# Reshaping a nanobody against a bacterial 4VR domain

The target was a bacterial 4-vinyl reductase (4VR) domain-containing protein: MADPRDMILGEIQVAASKAMGSSAGAMMRQAGLKASHKIWPELPAGLSVEEAGKIMREGISGIKGFGSFSACEEDGLVKIAFSDCYFASLSADSGQPCGQQPICYFGFGLVEETLARLTGKRTKVELISRDEANGVCHETATPR

The starting binder was a nanobody (VHH): EVQLVESGGGLVQAGGSLRLSCVASGIIYDFRVIAWYRQPPGNERDWVATIDWYDDFDADSVKGRFTVSRDNAKNTLYLQMNSLEPEDTATYYCWDFNTLIWGQGTLVTVSS

Predicted starting complex, target first:
Amino acid sequence: MADPRDMILGEIQVAASKAMGSSAGAMMRQAGLKASHKIWPELPAGLSVEEAGKIMREGISGIKGFGSFSACEEDGLVKIAFSDCYFASLSADSGQPCGQQPICYFGFGLVEETLARLTGKRTKVELISRDEANGVCHETATPR
Amino acid sequence: EVQLVESGGGLVQAGGSLRLSCVASGIIYDFRVIAWYRQPPGNERDWVATIDWYDDFDADSVKGRFTVSRDNAKNTLYLQMNSLEPEDTATYYCWDFNTLIWGQGTLVTVSS
């Protein structure tokens, strides 16, 4: 039996998509940005990507069942792996591909804002690929 | 006090173009989501296009014909409408998600 919270979130996504089309993702991105400040009311600044990634990984692991985060910088490119994402359970129930749901933009907004707060540099997070076998979303954060 | 003012509507022949503007005042939030909706005569408002700070989104019915853009220095959202069809006849509204405020609308009439 599906978790009732998953069913509720799935129906909210459907309702948002009916009202706003694909732009429901824009609303979710803004919600994710605001959530950064609720999850971390205070954060250090001026950190490297690796230092920021450790803080984000620890904070996200404290949200039971939400998933696992890692980030590193390779040749000036920030690479992100998000494993066991809670939102993946919504994809299985809805039939929509993981990584393409409007709610995934919540995650993008959360990471974008939190990285900016920790490092001082604004980035855009984009999904590059989804490893379905291992439940990992591979993303990048590019300067903006 | 937040206000949204649309302009640029008018009468245009099928195949023509118009550019609508939505000027926002009293809004200082940088991470803004603003949308264009339209209401054809006797029908409900339909979503047309949306822009956030990184991406734009448009409805399938206008894809490839309408382009949304913005000028942050002027606090203005634009809707460039090309290849207009009589079915595009509607009052066009802009809407700010953060404040839930609608503009008063600008009428676009596309004649055969």

Residues are numbered sequentially along each chain, with no antibody numbering scheme. All structures and binding effects here were computed, and none was tested experimentally.

The site combined helical target residues, including A26, M27, R29 and Q30, with neighboring loops and the strand residue K124. The binder's V33, W95 and F97 lay against target M27, while its W47, T50 and F57 covered target S23. Its CDR2 loop faced a basic patch, where binder D52 and D55 formed salt bridges. Each mutant was built on the baseline, meaning the best design up to that point.

## 1. W53D and F57K

Introducing W53D and F57K gave much looser predicted binding, with no reliable pose. In CDR2, W53 had rested on target R29, Q30 and L33, and F57 on target S22, S23, A26 and Y105. Replacing both aromatics with charged groups probably removed too much packing surface.

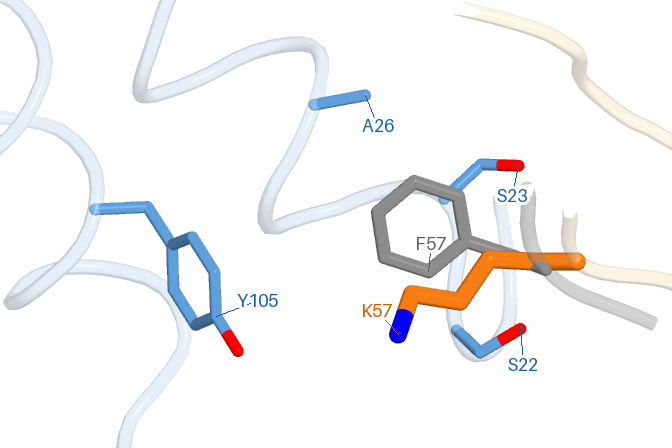
F57K beside target S22, S23, A26 and Y105, with the old side chain gray, the new one orange and target residues blue. Throughout, dashed lines are the polar contacts of just the one model drawn; the description keeps to bonds found in a majority of the models.

## 2. T50V, W53D and Y54W

When T50V, W53D and Y54W were modeled, the complex was greatly destabilized and its geometry became uncertain. Valine lacked the hydroxyl with which T50 had hydrogen-bonded to target S23, and aspartate again replaced the broad W53 ring. Y54 had bonded to the target's T123 backbone. The three effects could not be separated.

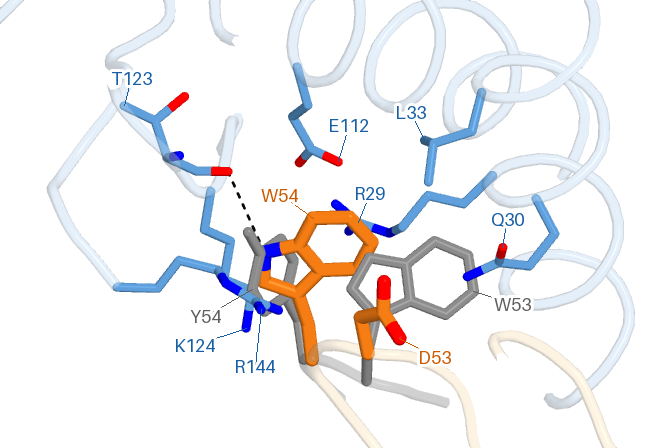
Y54W and W53D near target R29, Q30, L33, E112 and K124.

## 3. F31Y, Y54Q and F57Q

Predicted affinity after F31Y, Y54Q and F57Q stood far below the baseline's, and the binder could not be placed with confidence. F31, in CDR1, had contacted target L33 and R122, while Y54 had nestled among target R29, E112, T123, K124 and R144. Flexible glutamines plausibly made poor substitutes for two flat CDR2 rings.

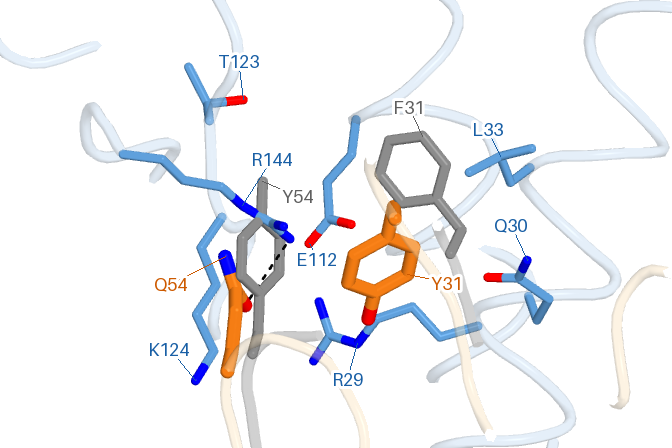
Y54Q and F31Y near target R29, Q30, L33, T123 and K124.

## 4. Y29F, R32K and V33E

Binding after the CDR1 mutations Y29F, R32K and V33E was sharply reduced in the prediction, which offered no dependable pose. Binder Y29 had made no lasting contact, and R32 had only grazed target Q30. V33E was the likeliest culprit, since it put a charge where valine had met the nonpolar target A26 and M27.

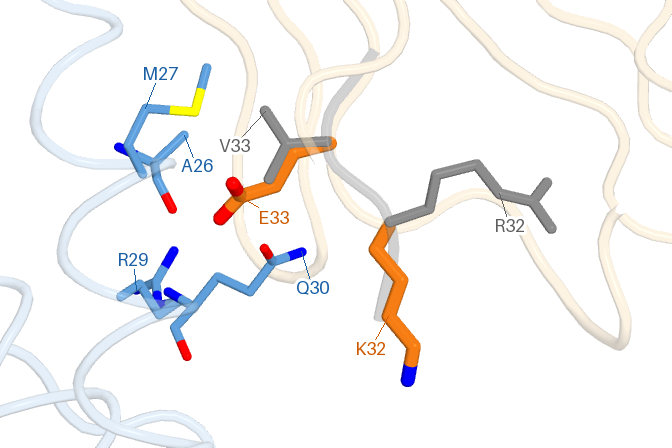
V33E and R32K, laid onto the baseline's pose, near target A26, M27, R29 and Q30.

## 5. Y29L and D52E

The Y29L and D52E mutant was expected to bind far less avidly than the baseline, and its placement was unresolved. D52 had touched target A26 and paired with target R29. Glutamate kept the charge but may have been too long, or leucine may have altered the shape of CDR1.

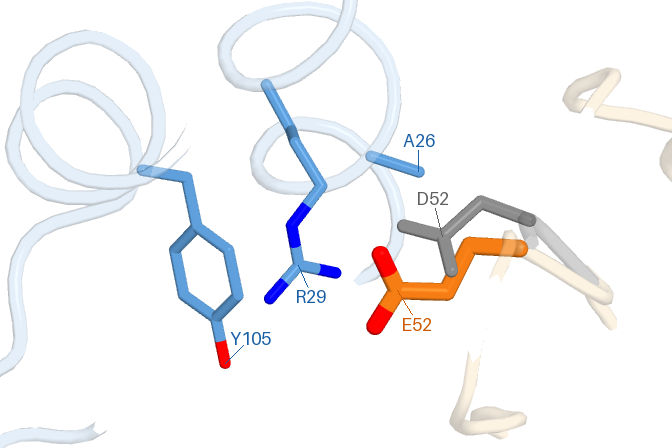
D52E, laid onto the baseline's pose, near target A26, R29 and Y105.

## 6. D58Y and N98D

The D58Y and N98D mutant was improved in predicted binding. In CDR3, N98 had only brushed target Q30 and K34, whereas D98 formed a salt bridge with that lysine. Position 58 in CDR2 skimmed target S22 both before and after. The new charge pair was the more visible explanation, although neither mutation was tried alone. Both entered the baseline.

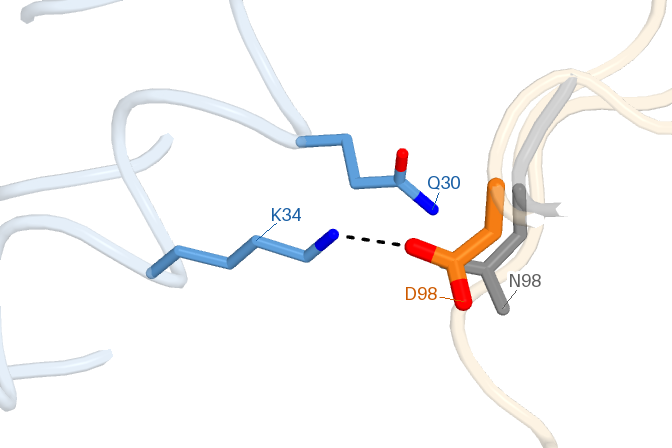
N98D beside target Q30 and K34.

## 7. F31I, I34K and W53R

Introducing F31I, I34K and W53R loosened predicted binding greatly. I31 lost phenylalanine's packing and its backbone hydrogen bond to target Q30. R53 left the tryptophan's contacts and settled against target R122, where like charges probably repelled. Binder position 34 stayed out of steady contact, and a new bond from D98 to target Q30 evidently did not compensate.

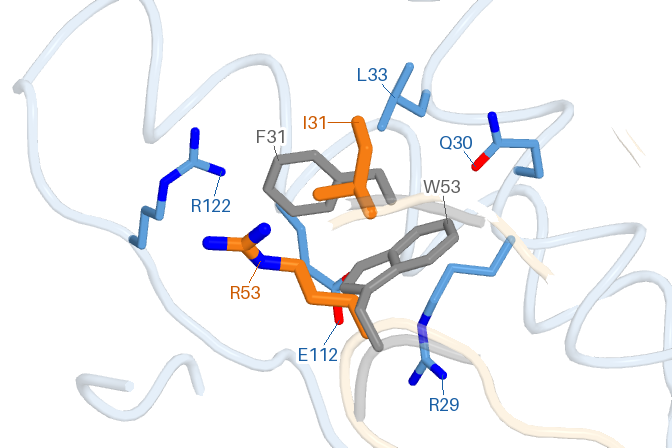
W53R and F31I near target R29, Q30, L33, E112 and R122.

## 8. Y54R, F97L and D98N

When Y54R, F97L and D98N were modeled, the complex was severely destabilized, leaving no trustworthy pose. Arginine brought positive charge to a position flanked by target R29, K124 and R144. Leucine offered target M27 less surface than F97 had, and asparagine removed the charge paired with target K34. Any of these could have contributed.

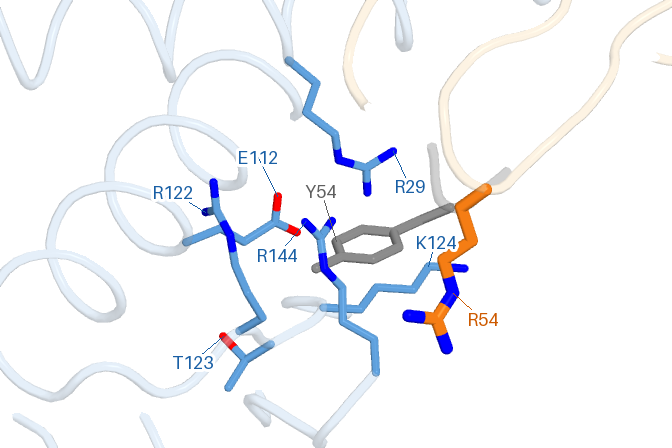
Y54R among target R29, E112, R122, K124 and R144.

## 9. D55E and D98T

Predicted affinity after D55E and D98T fell far below the baseline's, with no convincing arrangement of the complex. D55 had bridged target R29 and K124, and a longer side chain may have misplaced its carboxylate. Threonine, meanwhile, could not form D98's salt bridge with target K34.

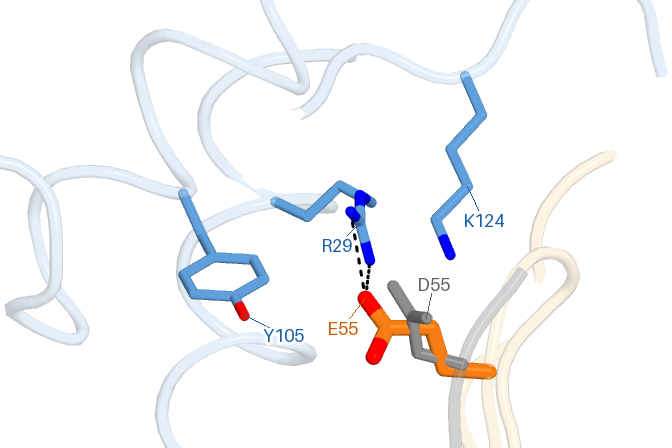
D55E near target R29, Y105 and K124.

## 10. F31W, W53F and W95S

Binding after F31W, W53F and W95S was predicted to be reduced. W31 packed against target Q30, L33 and K34 but lacked the backbone hydrogen bond, and F53 shifted to target R122. In CDR3, S95 no longer reached target M27, and binder V33 lost that contact too. Uncovering this hydrophobic methionine was one likely cost.

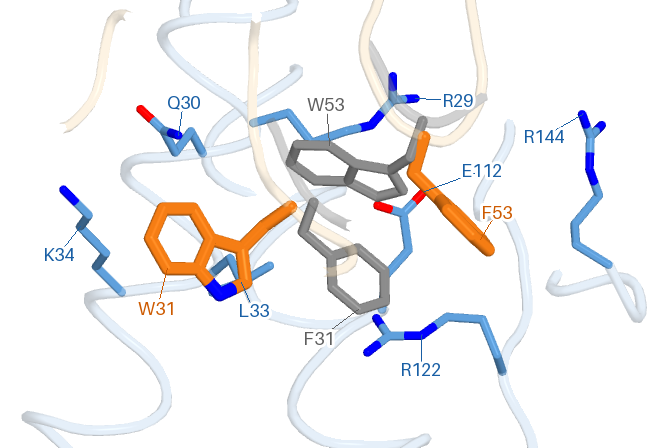
F31W and W53F near target R29, Q30, L33, K34 and R122.

## 11. R32S and V33S

The R32S and V33S mutant was expected to bind much less avidly than the baseline. Position 32 remained marginal. S33 made a backbone hydrogen bond to target Q30 but gave up valine's packing on target A26, M27 and Q30. Binder W53 moved toward target R144, and F97 picked up target M20 and A26. The rearrangement apparently could not replace a nonpolar side chain at 33.

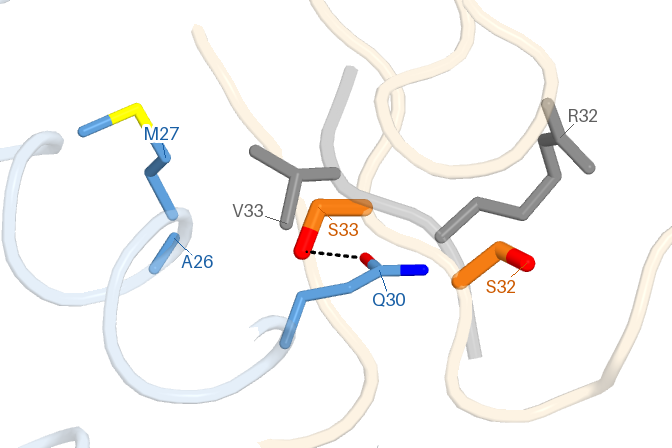
V33S and R32S near target A26, M27 and Q30.

## 12. Y58Q and D98K

The Y58Q and D98K mutant was impaired in predicted binding. Q58, like the tyrosine, hardly met target S22. Reversing the charge at 98 removed the salt bridge, and the lysine found no steady partner, as might be expected near target K34. Binder V33 also slipped off target M27.

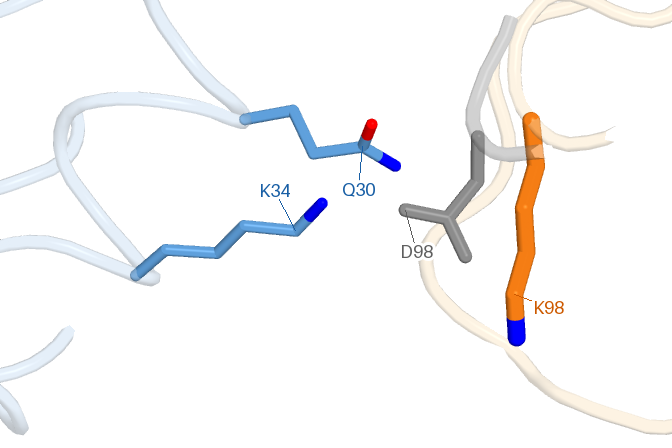
D98K near target Q30 and K34.

## 13. V33L and F57Q

Introducing V33L and F57Q gave far looser predicted binding. Binder L33 retained target A26 and Q30 but missed M27. Q57 hydrogen-bonded to target S22 while losing the ring's contacts with target A26 and Y105, and binder W53 left target R29, Q30 and L33. New contacts arose with target R144 and M20, but the result again suggested a need for a ring at 57.

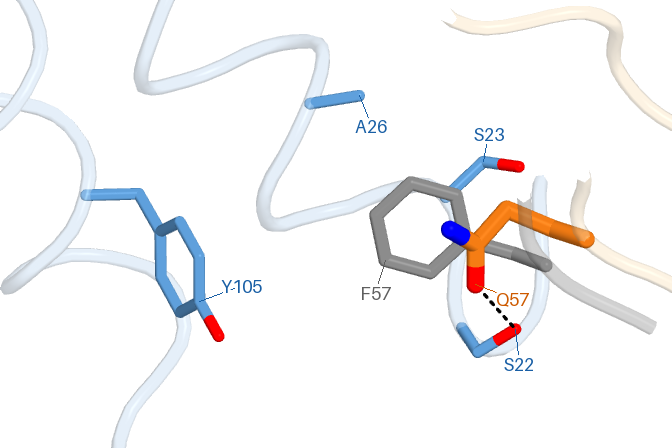
F57Q beside target S22, S23, A26 and Y105.

## 14. D52G and Y58L

When D52G and Y58L were modeled, the complex was destabilized. Glycine gave up D52's packing and its salt bridge to target R29, while L58 stayed peripheral. Binder W47 lost target S23 and W53 lost target R29 and Q30, although W95 gained target M20. A more flexible CDR2 may have seated its neighbors less well.

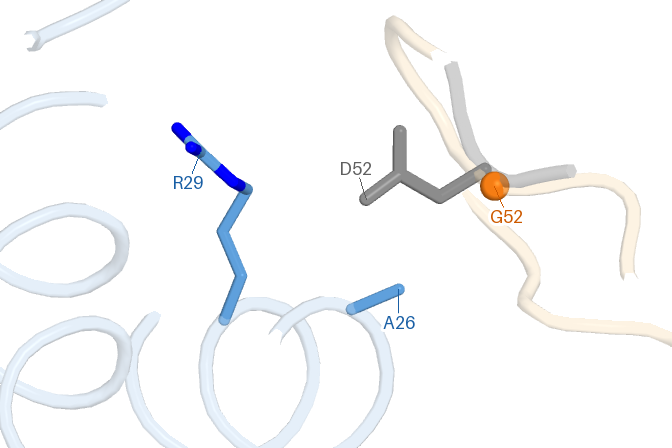
D52G near target A26 and R29.

## 15. D52N and F57I

Predicted affinity after D52N and F57I stood far below the baseline's, and no pose was credible. Asparagine preserved D52's size but neutralized its charge beside target R29. Isoleucine was hydrophobic, yet its branched shape probably could not cover target S23 and A26 as a flat ring had.

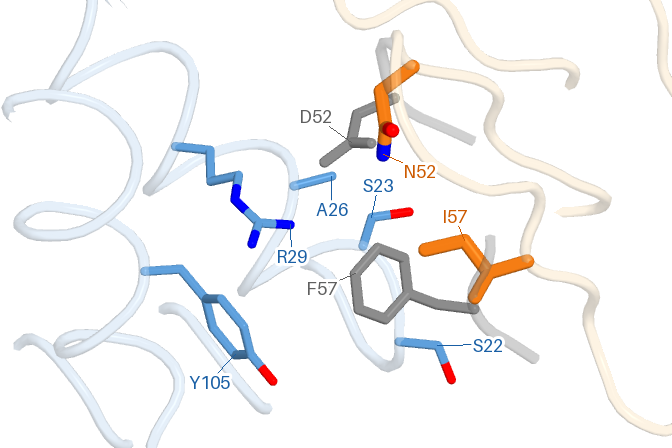
F57I and D52N near target S22, S23, A26, R29 and Y105.

## 16. F57I and F97T

Binding after F57I and F97T was heavily reduced in the prediction, again without a settled pose. Position 57 lost its ring, and the small, polar threonine replaced F97's nonpolar face on target M27. With D52 intact this time, F57I was a shared suspect, though it had not been isolated.

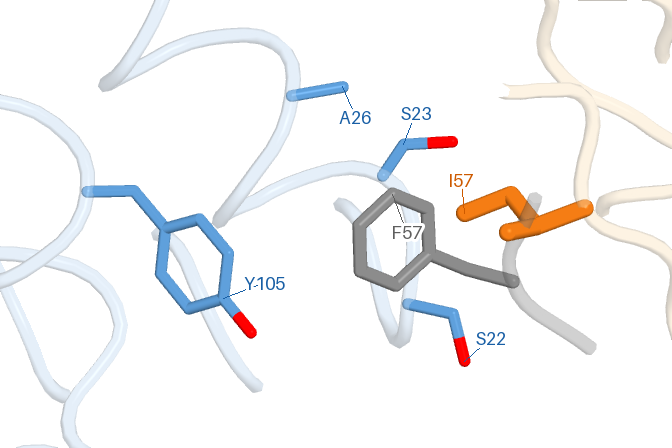
F57I beside target S22, S23, A26 and Y105.

## 17. F31L, Y54W and F57Y

The F31L, Y54W and F57Y mutant was expected to bind more avidly than the baseline, and all three mutations were carried forward. W54 kept the tyrosine's packing partners, added target R122, and exchanged the hydrogen bond to target T123 for one to E112. Its larger ring plausibly suited the long arginine and lysine side chains, so mutant 2 had probably suffered from its other changes.

L31 still packed on target L33 and R122, while the backbone bond to target Q30 passed to binder V33. Y57 retained target S23 and A26. The predicted gain came even though V33 lost target M27 and both D52 and D55 lost their salt bridges to target R29.

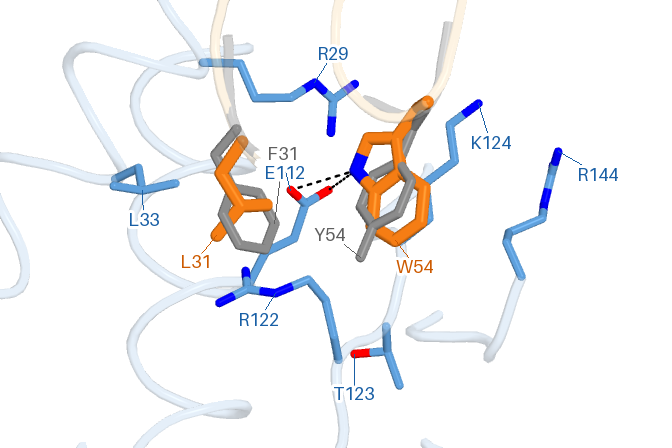
Y54W and F31L near target R29, L33, E112, R122, K124 and R144.

## 18. V33L and W53Y

The V33L and W53Y mutant was improved in predicted binding, and both mutations were kept. Binder L33 now reached target M27 as well as A26 and Q30, unlike in mutant 13. Y53 left the tryptophan's old partners, packed on target R122 and R144, and made a backbone hydrogen bond with R144.

Binder L31 and D98 gained hydrogen bonds to target Q30. However, D98 lost its salt bridge, D52 left target A26, and W54 no longer packed on target E112. Better coverage of the methionine and arginines may have outweighed these losses.

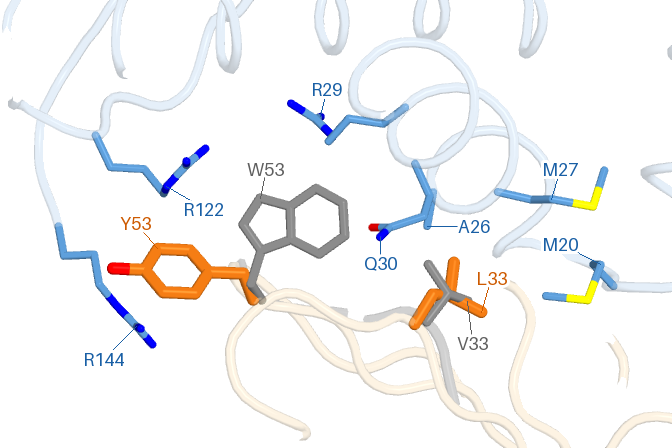
V33L and W53Y near target A26, M27, Q30, R122 and R144.

## What the target wanted

Mutant 18 was the best design, with a confidently modeled interface and far stronger predicted binding than the start. It carried F31L, V33L, W53Y, Y54W, F57Y, D58Y and N98D: EVQLVESGGGLVQAGGSLRLSCVASGIIYDLRLIAWYRQPPGNERDWVATIDYWDDYYADSVKGRFTVSRDNAKNTLYLQMNSLEPEDTATYYCWDFDTLIWGQGTLVTVSS

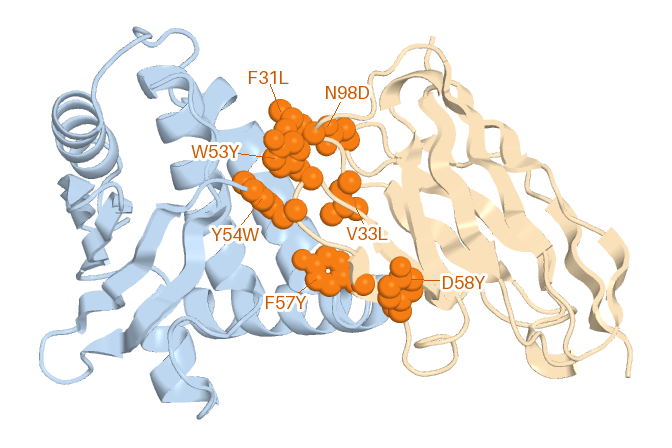
The whole final complex, with the target pale blue, the binder pale orange and side chains that differ from the start as orange spheres.

The predictions favored nonpolar cover for the target's M20, A26 and M27, supplied by binder L33, W95 and F97. They favored aromatic rings on the basic patch, with binder Y53 and W54 against target R122 and R144, and another ring at binder 57 over target S23 and A26. Leucine served at binder 31. The untested framework residues Y37 and W47 held the target's A19 to S23 stretch, alongside T50's hydrogen bond.

Aspartates were favored at binder 55, paired with target K124, and at 98, near target Q30 and K34. Every mutant replacing D52 also fared worse, although its salt bridge proved dispensable. Because mutations always came in groups, these preferences remained inferences. The predictions argued against positive charge at binder 53, 54 or 98, polar side chains at 33, and giving up the rings at 53, 54, 57, 95 or 97.